# Substitutions in an antibody Fv against a UPF0058 family protein

The target was a UPF0058 family protein from Natrialbaceae.

Target sequence: MREQELINLHALLFEVRASLEREDGVPSSSFEDYDAQPVRPAHIHRRKEAHERAIDLLLNDIVDCVQRRPPPDQTIPT

Starting Fv, numbered sequentially along each chain: VH: QVQLVQSGAEVKKPGASVKVSCKGSGYIFALFLIHWVRQAPGQRLEWIGEIRVLIERTKYNQKFKGRVTLTVDISASTAYMELSSLRSEDTAVYYCARGVKYNGYRFWDIWGQGTLVTVSS VL: DVVMTQSPLSLPVTPGEPASISCRSSQSLLNSNGKTQLNWYLQKPGQSPQLLIYGVSNRASGVPDRFSGSGSGTDFTLKISRVEAEDVGVYYCMQNLPLPLTFGQGTKVEIK

This is the structural model for those sequences.
């Protein structure tokens, strides 16, 4: 993925987070992994790899928020 | 149904390469991690690496770095693991698994059925 | 690498009796978020592994309440209050904190 496309994706995911916090009442503590690192979409001077790490954490936190239910059914007794 | 379906068993000679596929269905493939792990006969499970599908970002177990390549075809909802310079000790069942984060915990909730790779002279 | 050590490696059990499996890690599995990243998987004969317990003590969906996990820091235990025939297989603990992700040797549970 090219650097500009990656930064645009980072910004999009950050807006998804903002919507979850604003509209669905998701607490900011749900994004503590993302918040523990300094890179934000506006930091266009930061390296591609820094944005990739930030996106990885942000996506984990978004999916966690959306899946606040038990993990998908994986029945062990048969 | 959320599932991961892997390609069939492979028999290879030392020095060859193998490419195992892992097709996801029943969920949004791009939003999750795919992990790869192997289990040699009588041995513990061994983590090979992971790929963040959406951005194709990889992390590898250093033991395999230089020999393993993880890739994806997002439009086909399929992940691939390629292992090169095969040796007899690479004989194992290879699994893909979906990695998730839930309530701050990380785990693998769905596994592929496994692909036996046999490396013999 | 974090070394995961299970005991016992073989556990023959009479149906209806309890079973207990120990797992020890070579370093703490407590994440900075205050959550311990220790999971248990079960591989039944002829099957791929399945998630049993995540985060030390949380049962995965559909896992019977006869399975329980406990522990903290580096010392963890999986208990089966009454073993059933369907519980046979190899149980693995797994750490999901530092890379590379690592598993215990496995504990084979089988009916006497």
């Amino acid at each position: 993925m090219r650097e500009q496309e990656l930064i645009n994706l980072h910004a999009l995911l950050f807006e998804v987070r903002a919507s979850l916090e604003r509209e669905d009442g998701v607490p900011s503590s749900s994004f503590e992994d993302y918040d523990a690192q300094p890179v934000r979409p506006a930091h266009i001077h930061r390296r591609k790899e820094a944005h990739e790490r930030a996106i990885d954490l942000l996506l984990n936190d978004i999916v966690d928020c959306v899946q606040r239910r038990p993990p998908p059914d994986q029945t062990i007794p048969t | 149904q959320v599932q991961l379906v892997q390609s069939g068993a492979e028999v290879k000679k030392p020095g060859a390469s193998v490419k195992v596929s892992c097709k996801g269905s029943g969920y949004i493939f791009a939003l999750f991690l795919i992990h790869w792990v192997r289990q040699a006969p009588g041995q513990r499970l061994e983590w090979i690496g992971e790929i963040r599908v959406l951005i194709e970002r990889t992390k590898y177990n250093q033991k395999f770095k230089g020999r393993v390549t993880l890739t994806v075809d997002i439009s086909a909802s399929t992940a691939y693991m390629e292992l090169s310079s095969l040796r007899s000790e690479d004989t194992a069942v290879y699994y893909c698994a979906r990695g998730v984060k839930y309530n701050g915990y990380r785990f693998w909730d769905i596994w592929g059925q496994g692909t036996l790779v046999t490396v013999s002279s | 690498d974090v070394v995961m050590t299970q005991s016992p490696l073989s556990l023959p059990v009479t149906p209806g009796e309890p079973a207990s499996i120990s797992c020890r890690s070579s370093q703490s599995l407590l994440n900075s978020n205050g959550k311990t990243q220790l999971n248990w998987y079960l591989q039944k004969p002829g099957q791929s592994p399945q998630l049993l317990i995540y985060g030390v003590s949380n049962r995965a969906s559909g896992v019977p309440d006869r399975f329980s996990g406990s522990g903290s820091g580096t010392d963890f235990t999986l208990k089966i209050s009454r073993v059933e025939a369907e519980d046979v297989g190899v149980y693995y603990c797994m750490q999901n904190l530092p890379l590379p992700l690592t598993f215990g040797q496995g504990t084979k549970v089988e009916i006497k």

All structures and binding outcomes came from computed models of the complex, not from measurements.

## Round 1: Heavy-chain R52K

The substitution R52K, in heavy-chain CDR-H2, greatly reduced predicted binding. The arginine had formed a salt bridge with target D56, hydrogen-bonded to the D56 backbone and to target N60, and rested against target L59. With lysine, the complex could not be modelled reliably. Positive charge alone was apparently insufficient, perhaps because lysine cannot reach several partners as arginine's broad guanidinium group can. The starting design remained the baseline.

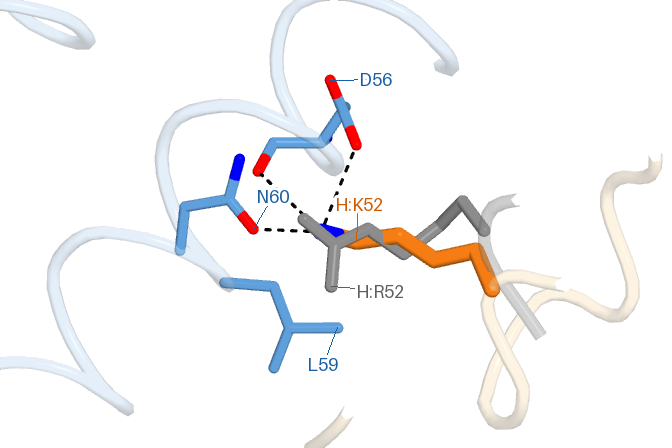
Heavy-chain R52K, with the old side chain in gray, the new one in orange, and target D56, L59 and N60 in blue. These views use one predicted model apiece and draw its polar contacts as dashes; a bond that most other predictions lack is treated as absent in the text.

## Round 2: Heavy-chain R52F

Heavy-chain R52F was strongly disfavored by the calculation and was dropped. No dependable binding geometry emerged. Phenylalanine offers a flat surface for packing, but it lacks the charge and hydrogen-bond donors that target D56 and N60 probably required.

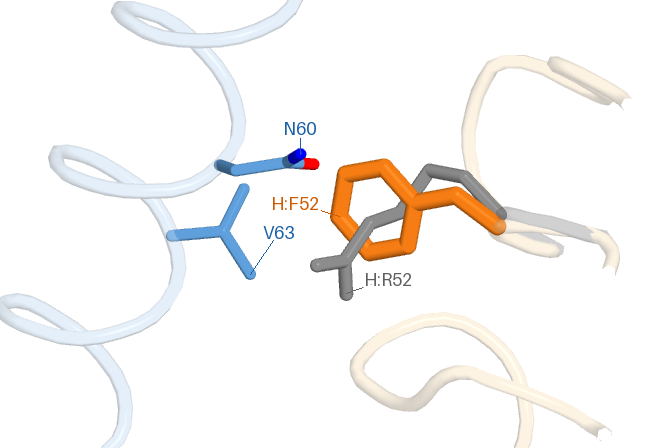
Heavy-chain R52F near target N60 and V63, with the old binder superimposed on the new pose.

## Round 3: Heavy-chain R57L

Predicted binding improved with R57L in heavy-chain CDR-H2. The arginine had made a salt bridge to target D56 and lain against target E52 and R53, bringing two positive charges close together. Leucine kept the packing on E52. Relief of the repulsion from R53 plausibly outweighed the lost salt bridge, and this variant became the baseline.

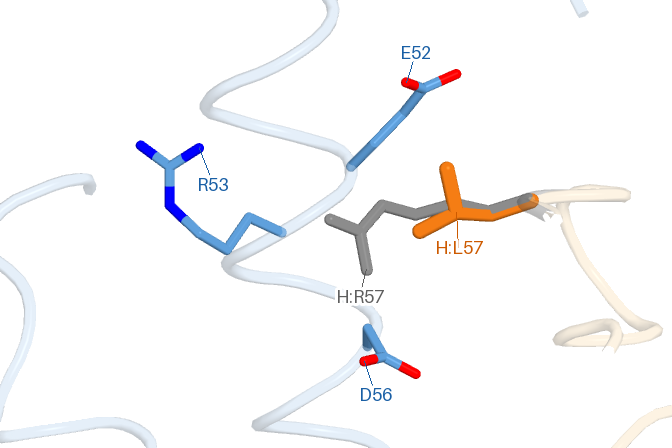
Heavy-chain R57L beside target E52, R53 and D56.

## Round 4: Heavy-chain L33K/W108L

The heavy-chain pair L33K/W108L was expected to help binding. In CDR-H1, L33 had only grazed target D56 and N60, whereas lysine formed a salt bridge with D56. Position 108, in CDR-H3, made no lasting target contact with either side chain, while heavy-chain N103 gained packing against target R68. The added charge seemed well suited to the acidic site, but neither substitution was tested alone. Both were carried forward.

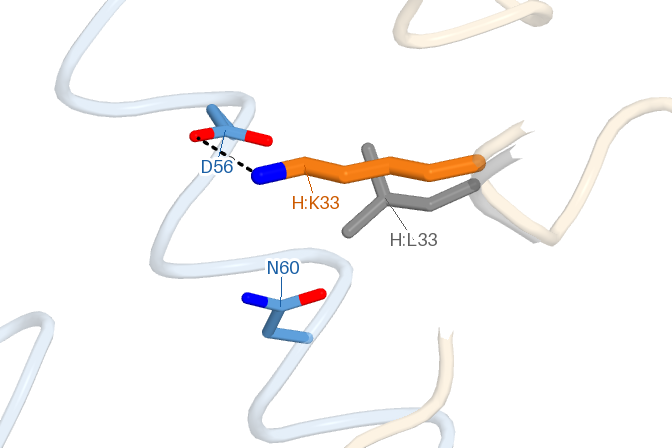
Heavy-chain L33K with target D56 and N60.

## Round 5: Heavy-chain F32L/Y102N

Heavy-chain F32L/Y102N reduced predicted binding. Leucine at CDR-H1 position 32 still touched target V63, as phenylalanine had. In CDR-H3, Y102 had lain against target Q67 and R68, but the smaller asparagine scarcely reached them or target D64. Loss of aromatic surface at either position could have been responsible. The baseline was retained.

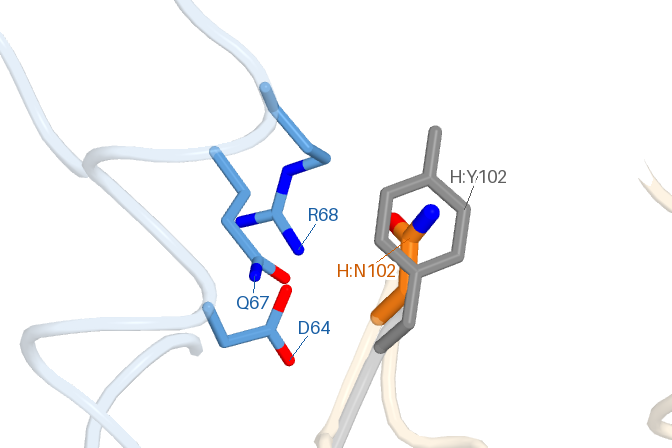
Heavy-chain Y102N with target D64, Q67 and R68.

## Round 6: Heavy-chain L54R/G104S

The calculation strongly disfavored heavy-chain L54R/G104S, and neither substitution was kept. In the baseline, L54 of CDR-H2 sat against target L9 and L59, and the backbone of G104 in CDR-H3 hydrogen-bonded to target D64. The variant could not be placed on the target with confidence. Arginine may have been unsuited to the leucine patch, serine may have disturbed a loop shape that needed glycine, or both.

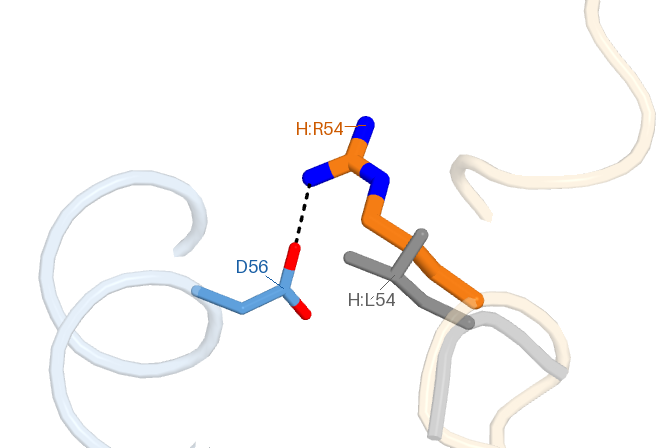
Heavy-chain L54R near target D56, with the old binder superimposed on the new pose.

## Round 7: Heavy-chain V100T/R106N

V100T/R106N, both in heavy-chain CDR-H3, improved predicted binding. Valine had made no stable target contact, whereas threonine, similar in size but carrying a hydroxyl, hydrogen-bonded to target Q67. Position 106 exchanged a salt bridge with target D33 for a hydrogen bond to target N60, and light-chain N33 picked up a hydrogen bond to target D33. This wider polar network may have explained the gain, although the share of each substitution was unknown. The pair entered the baseline.

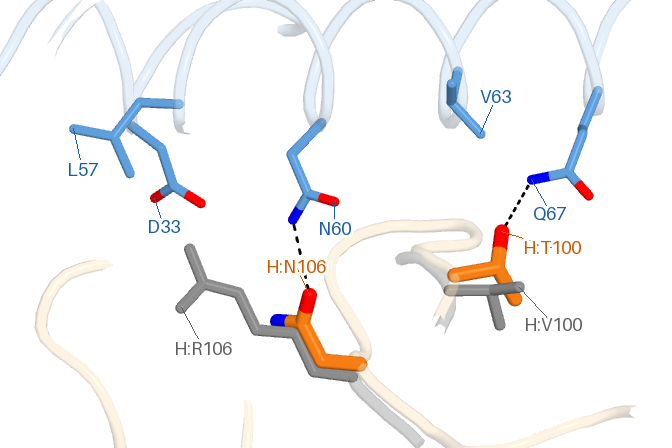
Heavy-chain V100T and R106N among target D33, L57, N60, V63 and Q67.

## Round 8: Heavy-chain K59R

With K59R in heavy-chain CDR-H2, predicted binding was essentially unchanged. Lysine had formed a salt bridge with target D56, while arginine made no persistent contact. That bridge seemed dispensable, possibly because heavy-chain K33 and R52 already paired with the same aspartate. The baseline kept its lysine.

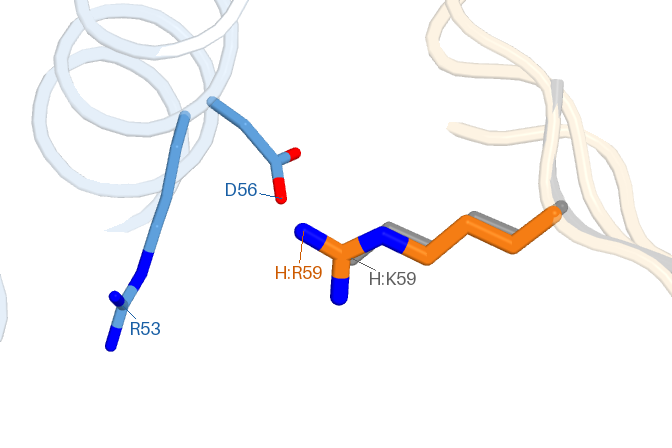
Heavy-chain K59R near target R53 and D56.

## Round 9: Heavy-chain R52Y/N106L

Heavy-chain R52Y/N106L was expected to hurt binding and was set aside. Tyrosine packed against target D56, L59 and N60 and hydrogen-bonded to N60, including its backbone, but the salt bridge to D56 was gone. Leucine at position 106 lost the hydrogen bond to target N60, and heavy-chain I55 lost contact with target E52. The result fitted the preference for arginine seen in rounds 1 and 2, though N106L could also have contributed.

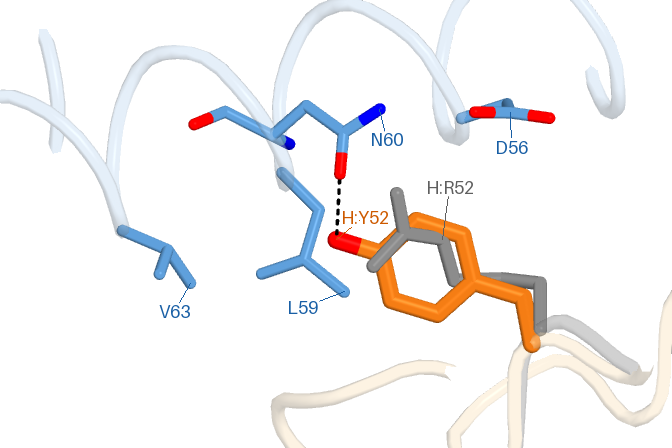
Heavy-chain R52Y with target D56, L59, N60 and V63.

## Round 10: Light-chain N33H

N33H, in light-chain CDR-L1, left predicted binding about the same. Like asparagine, histidine lay against target E32 and hydrogen-bonded to target D33. The two polar side chains appeared interchangeable here, and the baseline stood.

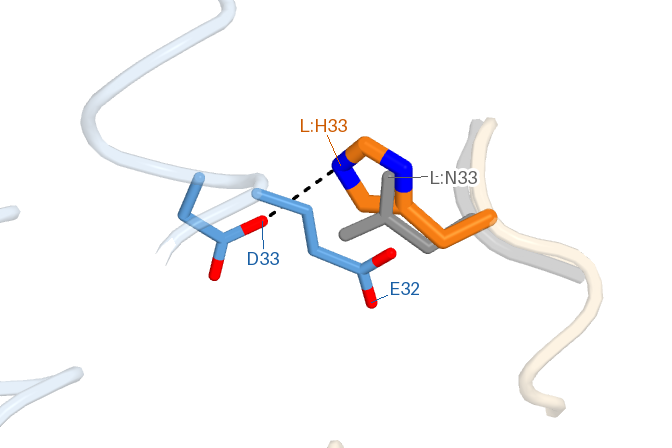
Light-chain N33H beside target E32 and D33.

## Round 11: Heavy-chain N103Y/light-chain A60F

The calculation was indifferent to heavy-chain N103Y/light-chain A60F. In CDR-H3, tyrosine preserved the backbone hydrogen bond to target D64 and the packing on target R68, and also reached target I76 and P77. Light-chain position 60, in CDR-L2, had no regular target contact before or after. The extra packing near the target's C terminus brought no evident benefit, and neither substitution was adopted.

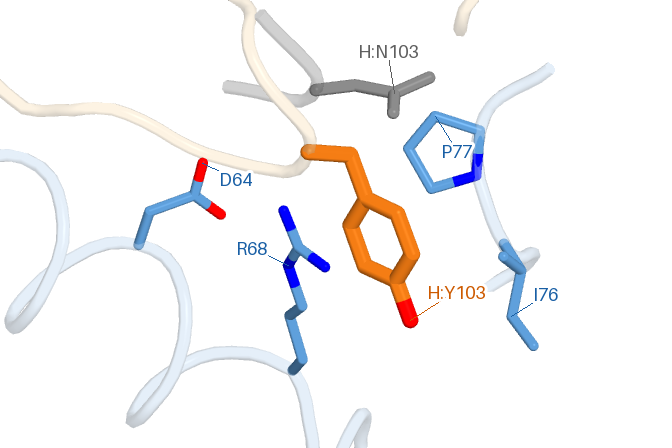
Heavy-chain N103Y with target D64, R68, I76 and P77.

## Round 12: Heavy-chain L54M/N106S

Predicted binding held level with heavy-chain L54M/N106S. Methionine kept leucine's contacts with target L9 and L59 and extended to target L13. Serine lost the hydrogen bond to target N60, and light-chain N33 lost its contacts with target E32 and D33. Either the added hydrophobic packing offset these losses or none of the changes mattered much. The baseline was not replaced.

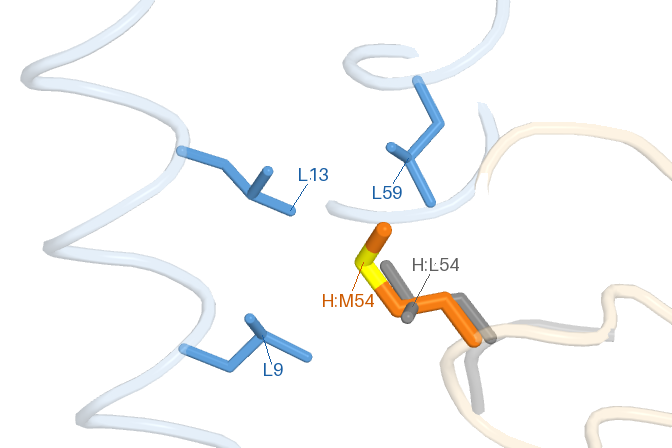
Heavy-chain L54M with target L9, L13 and L59.

## Round 13: Heavy-chain G26Y

G26Y, in heavy-chain CDR-H1, was expected neither to help nor to hurt. Neither glycine nor tyrosine engaged the target consistently, so the added ring probably had nothing to contribute. It was not carried forward.

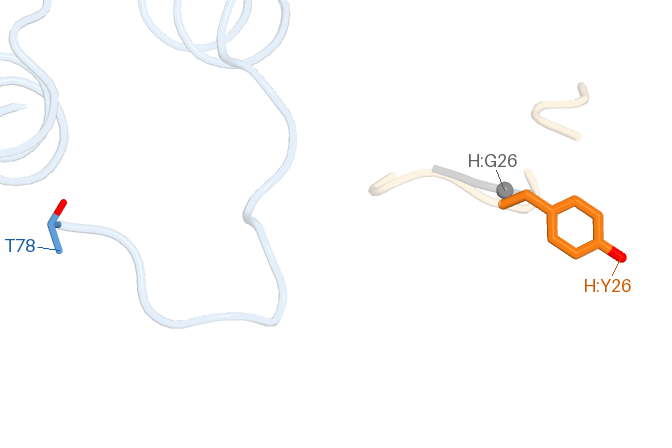
Heavy-chain G26Y shown with target T78.

## Round 14: Heavy-chain L57Y/light-chain N33H

Heavy-chain L57Y/light-chain N33H made no clear difference to predicted binding, and the baseline stayed. Heavy-chain L57 had rested on target E52 and D56. Tyrosine kept those contacts, added packing on target E49 and R53, and hydrogen-bonded to E49. The light-chain histidine retained asparagine's contacts and added a hydrogen bond to target E32. Together with round 3, this suggested that avoiding positive charge at heavy-chain position 57 mattered more than enlarging its contact surface.

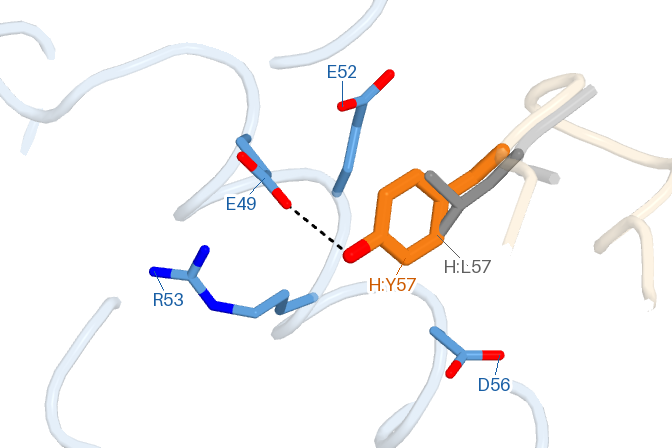
Heavy-chain L57Y with target E49, E52, R53 and D56.

## Round 15: Heavy-chain N103Y/light-chain L99I

Heavy-chain N103Y/light-chain L99I was neutral in the calculation and was not kept. Tyrosine reproduced asparagine's backbone hydrogen bond to target D64 and its packing on target R68. Neither leucine nor isoleucine at CDR-L3 position 99 held a target contact. Heavy-chain position 103 probably tolerated the change because its hydrogen bond came from the main chain.

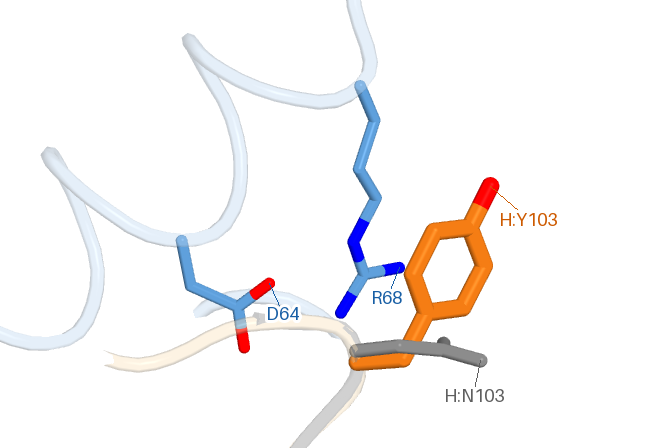
Heavy-chain N103Y beside target D64 and R68.

## Round 16: Heavy-chain G26E

Heavy-chain G26E left predicted binding effectively unchanged. Glutamate, like the glycine it replaced, found no stable partner on the target. This position seemed too peripheral for either bulk or negative charge to matter, and glycine was retained.

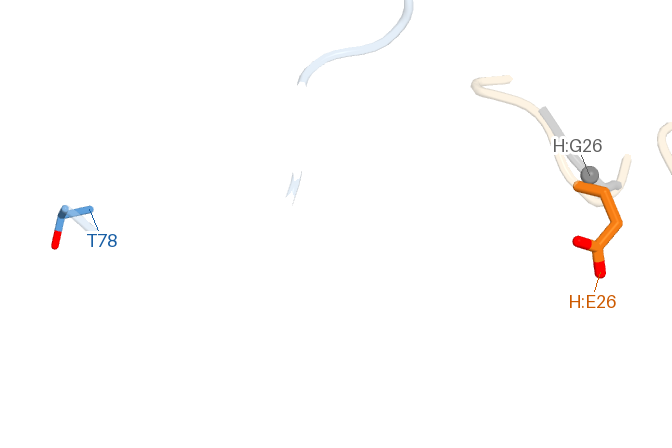
Heavy-chain G26E shown with target T78.

## Round 17: Heavy-chain G26N/K101M

Heavy-chain G26N/K101M reduced predicted binding and was discarded. Position 26 again made no lasting contact. In CDR-H3, methionine preserved lysine's packing on target N60 and D64 and its backbone hydrogen bond to target Q67, but lost the salt bridges to target D33 and D61. Heavy-chain N106 and light-chain N33 also lost their target contacts, while heavy-chain L54 gained one with target L13. Removing a positive charge between two aspartates was a plausible cause, although K101M was never tested alone.

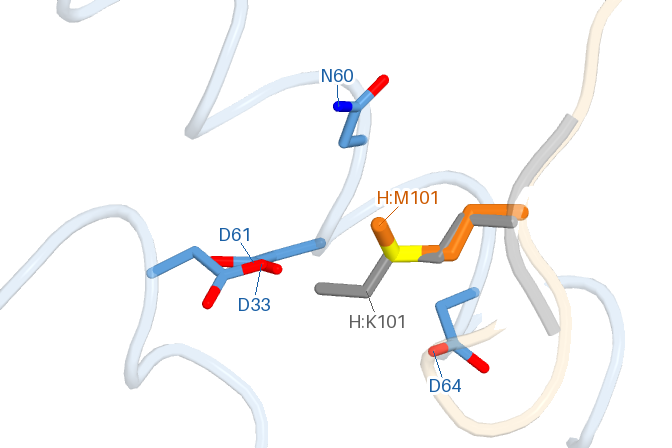
Heavy-chain K101M with target D33, N60, D61 and D64.

## The final design

The best design was the baseline set in round 7, carrying heavy-chain L33K/R57L/V100T/R106N/W108L. Its predicted binding was greatly improved over the start, and its interface was modelled with confidence.

Final sequence: VH: QVQLVQSGAEVKKPGASVKVSCKGSGYIFALFKIHWVRQAPGQRLEWIGEIRVLIELTKYNQKFKGRVTLTVDISASTAYMELSSLRSEDTAVYYCARGTKYNGYNFLDIWGQGTLVTVSS VL: DVVMTQSPLSLPVTPGEPASISCRSSQSLLNSNGKTQLNWYLQKPGQSPQLLIYGVSNRASGVPDRFSGSGSGTDFTLKISRVEAEDVGVYYCMQNLPLPLTFGQGTKVEIK

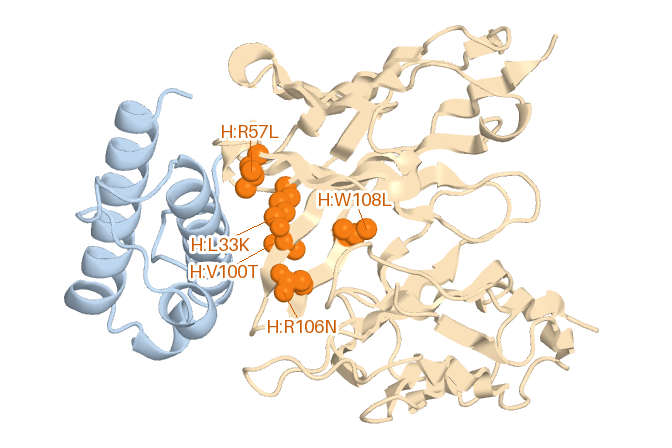
The final complex, with the target in pale blue, the binder in pale orange, and side chains that differ from the start as orange spheres.

## What the target wants from a binder

The predictions favored positive charges aimed at the aspartates of this helical surface: heavy-chain R52 and K33 at target D56, and heavy-chain K101 between target D33 and D61. The evidence was clearest for R52, which even lysine could not replace. At heavy-chain position 57, beside target R53, an uncharged side chain such as leucine was preferred.

The other preferences rested largely on paired substitutions. The favored designs had a hydrophobic residue at heavy-chain position 54 against target L9 and L59, and aromatic heavy-chain F32 and Y102 against target V63, Q67 and R68. Small polar heavy-chain T100 and N106 hydrogen-bonded to target Q67 and N60, while the backbone of heavy-chain N103 and G104 held target D64.

The calculations argued against replacing heavy-chain R52 or placing arginine beside target R53. They also disfavored the heavy-chain pairs that removed both aromatic rings, combined a charge at position 54 with loss of G104, or included neutralizing K101. Extra peripheral contacts, such as those from tyrosine at heavy-chain position 57 or 103, offered no predicted advantage.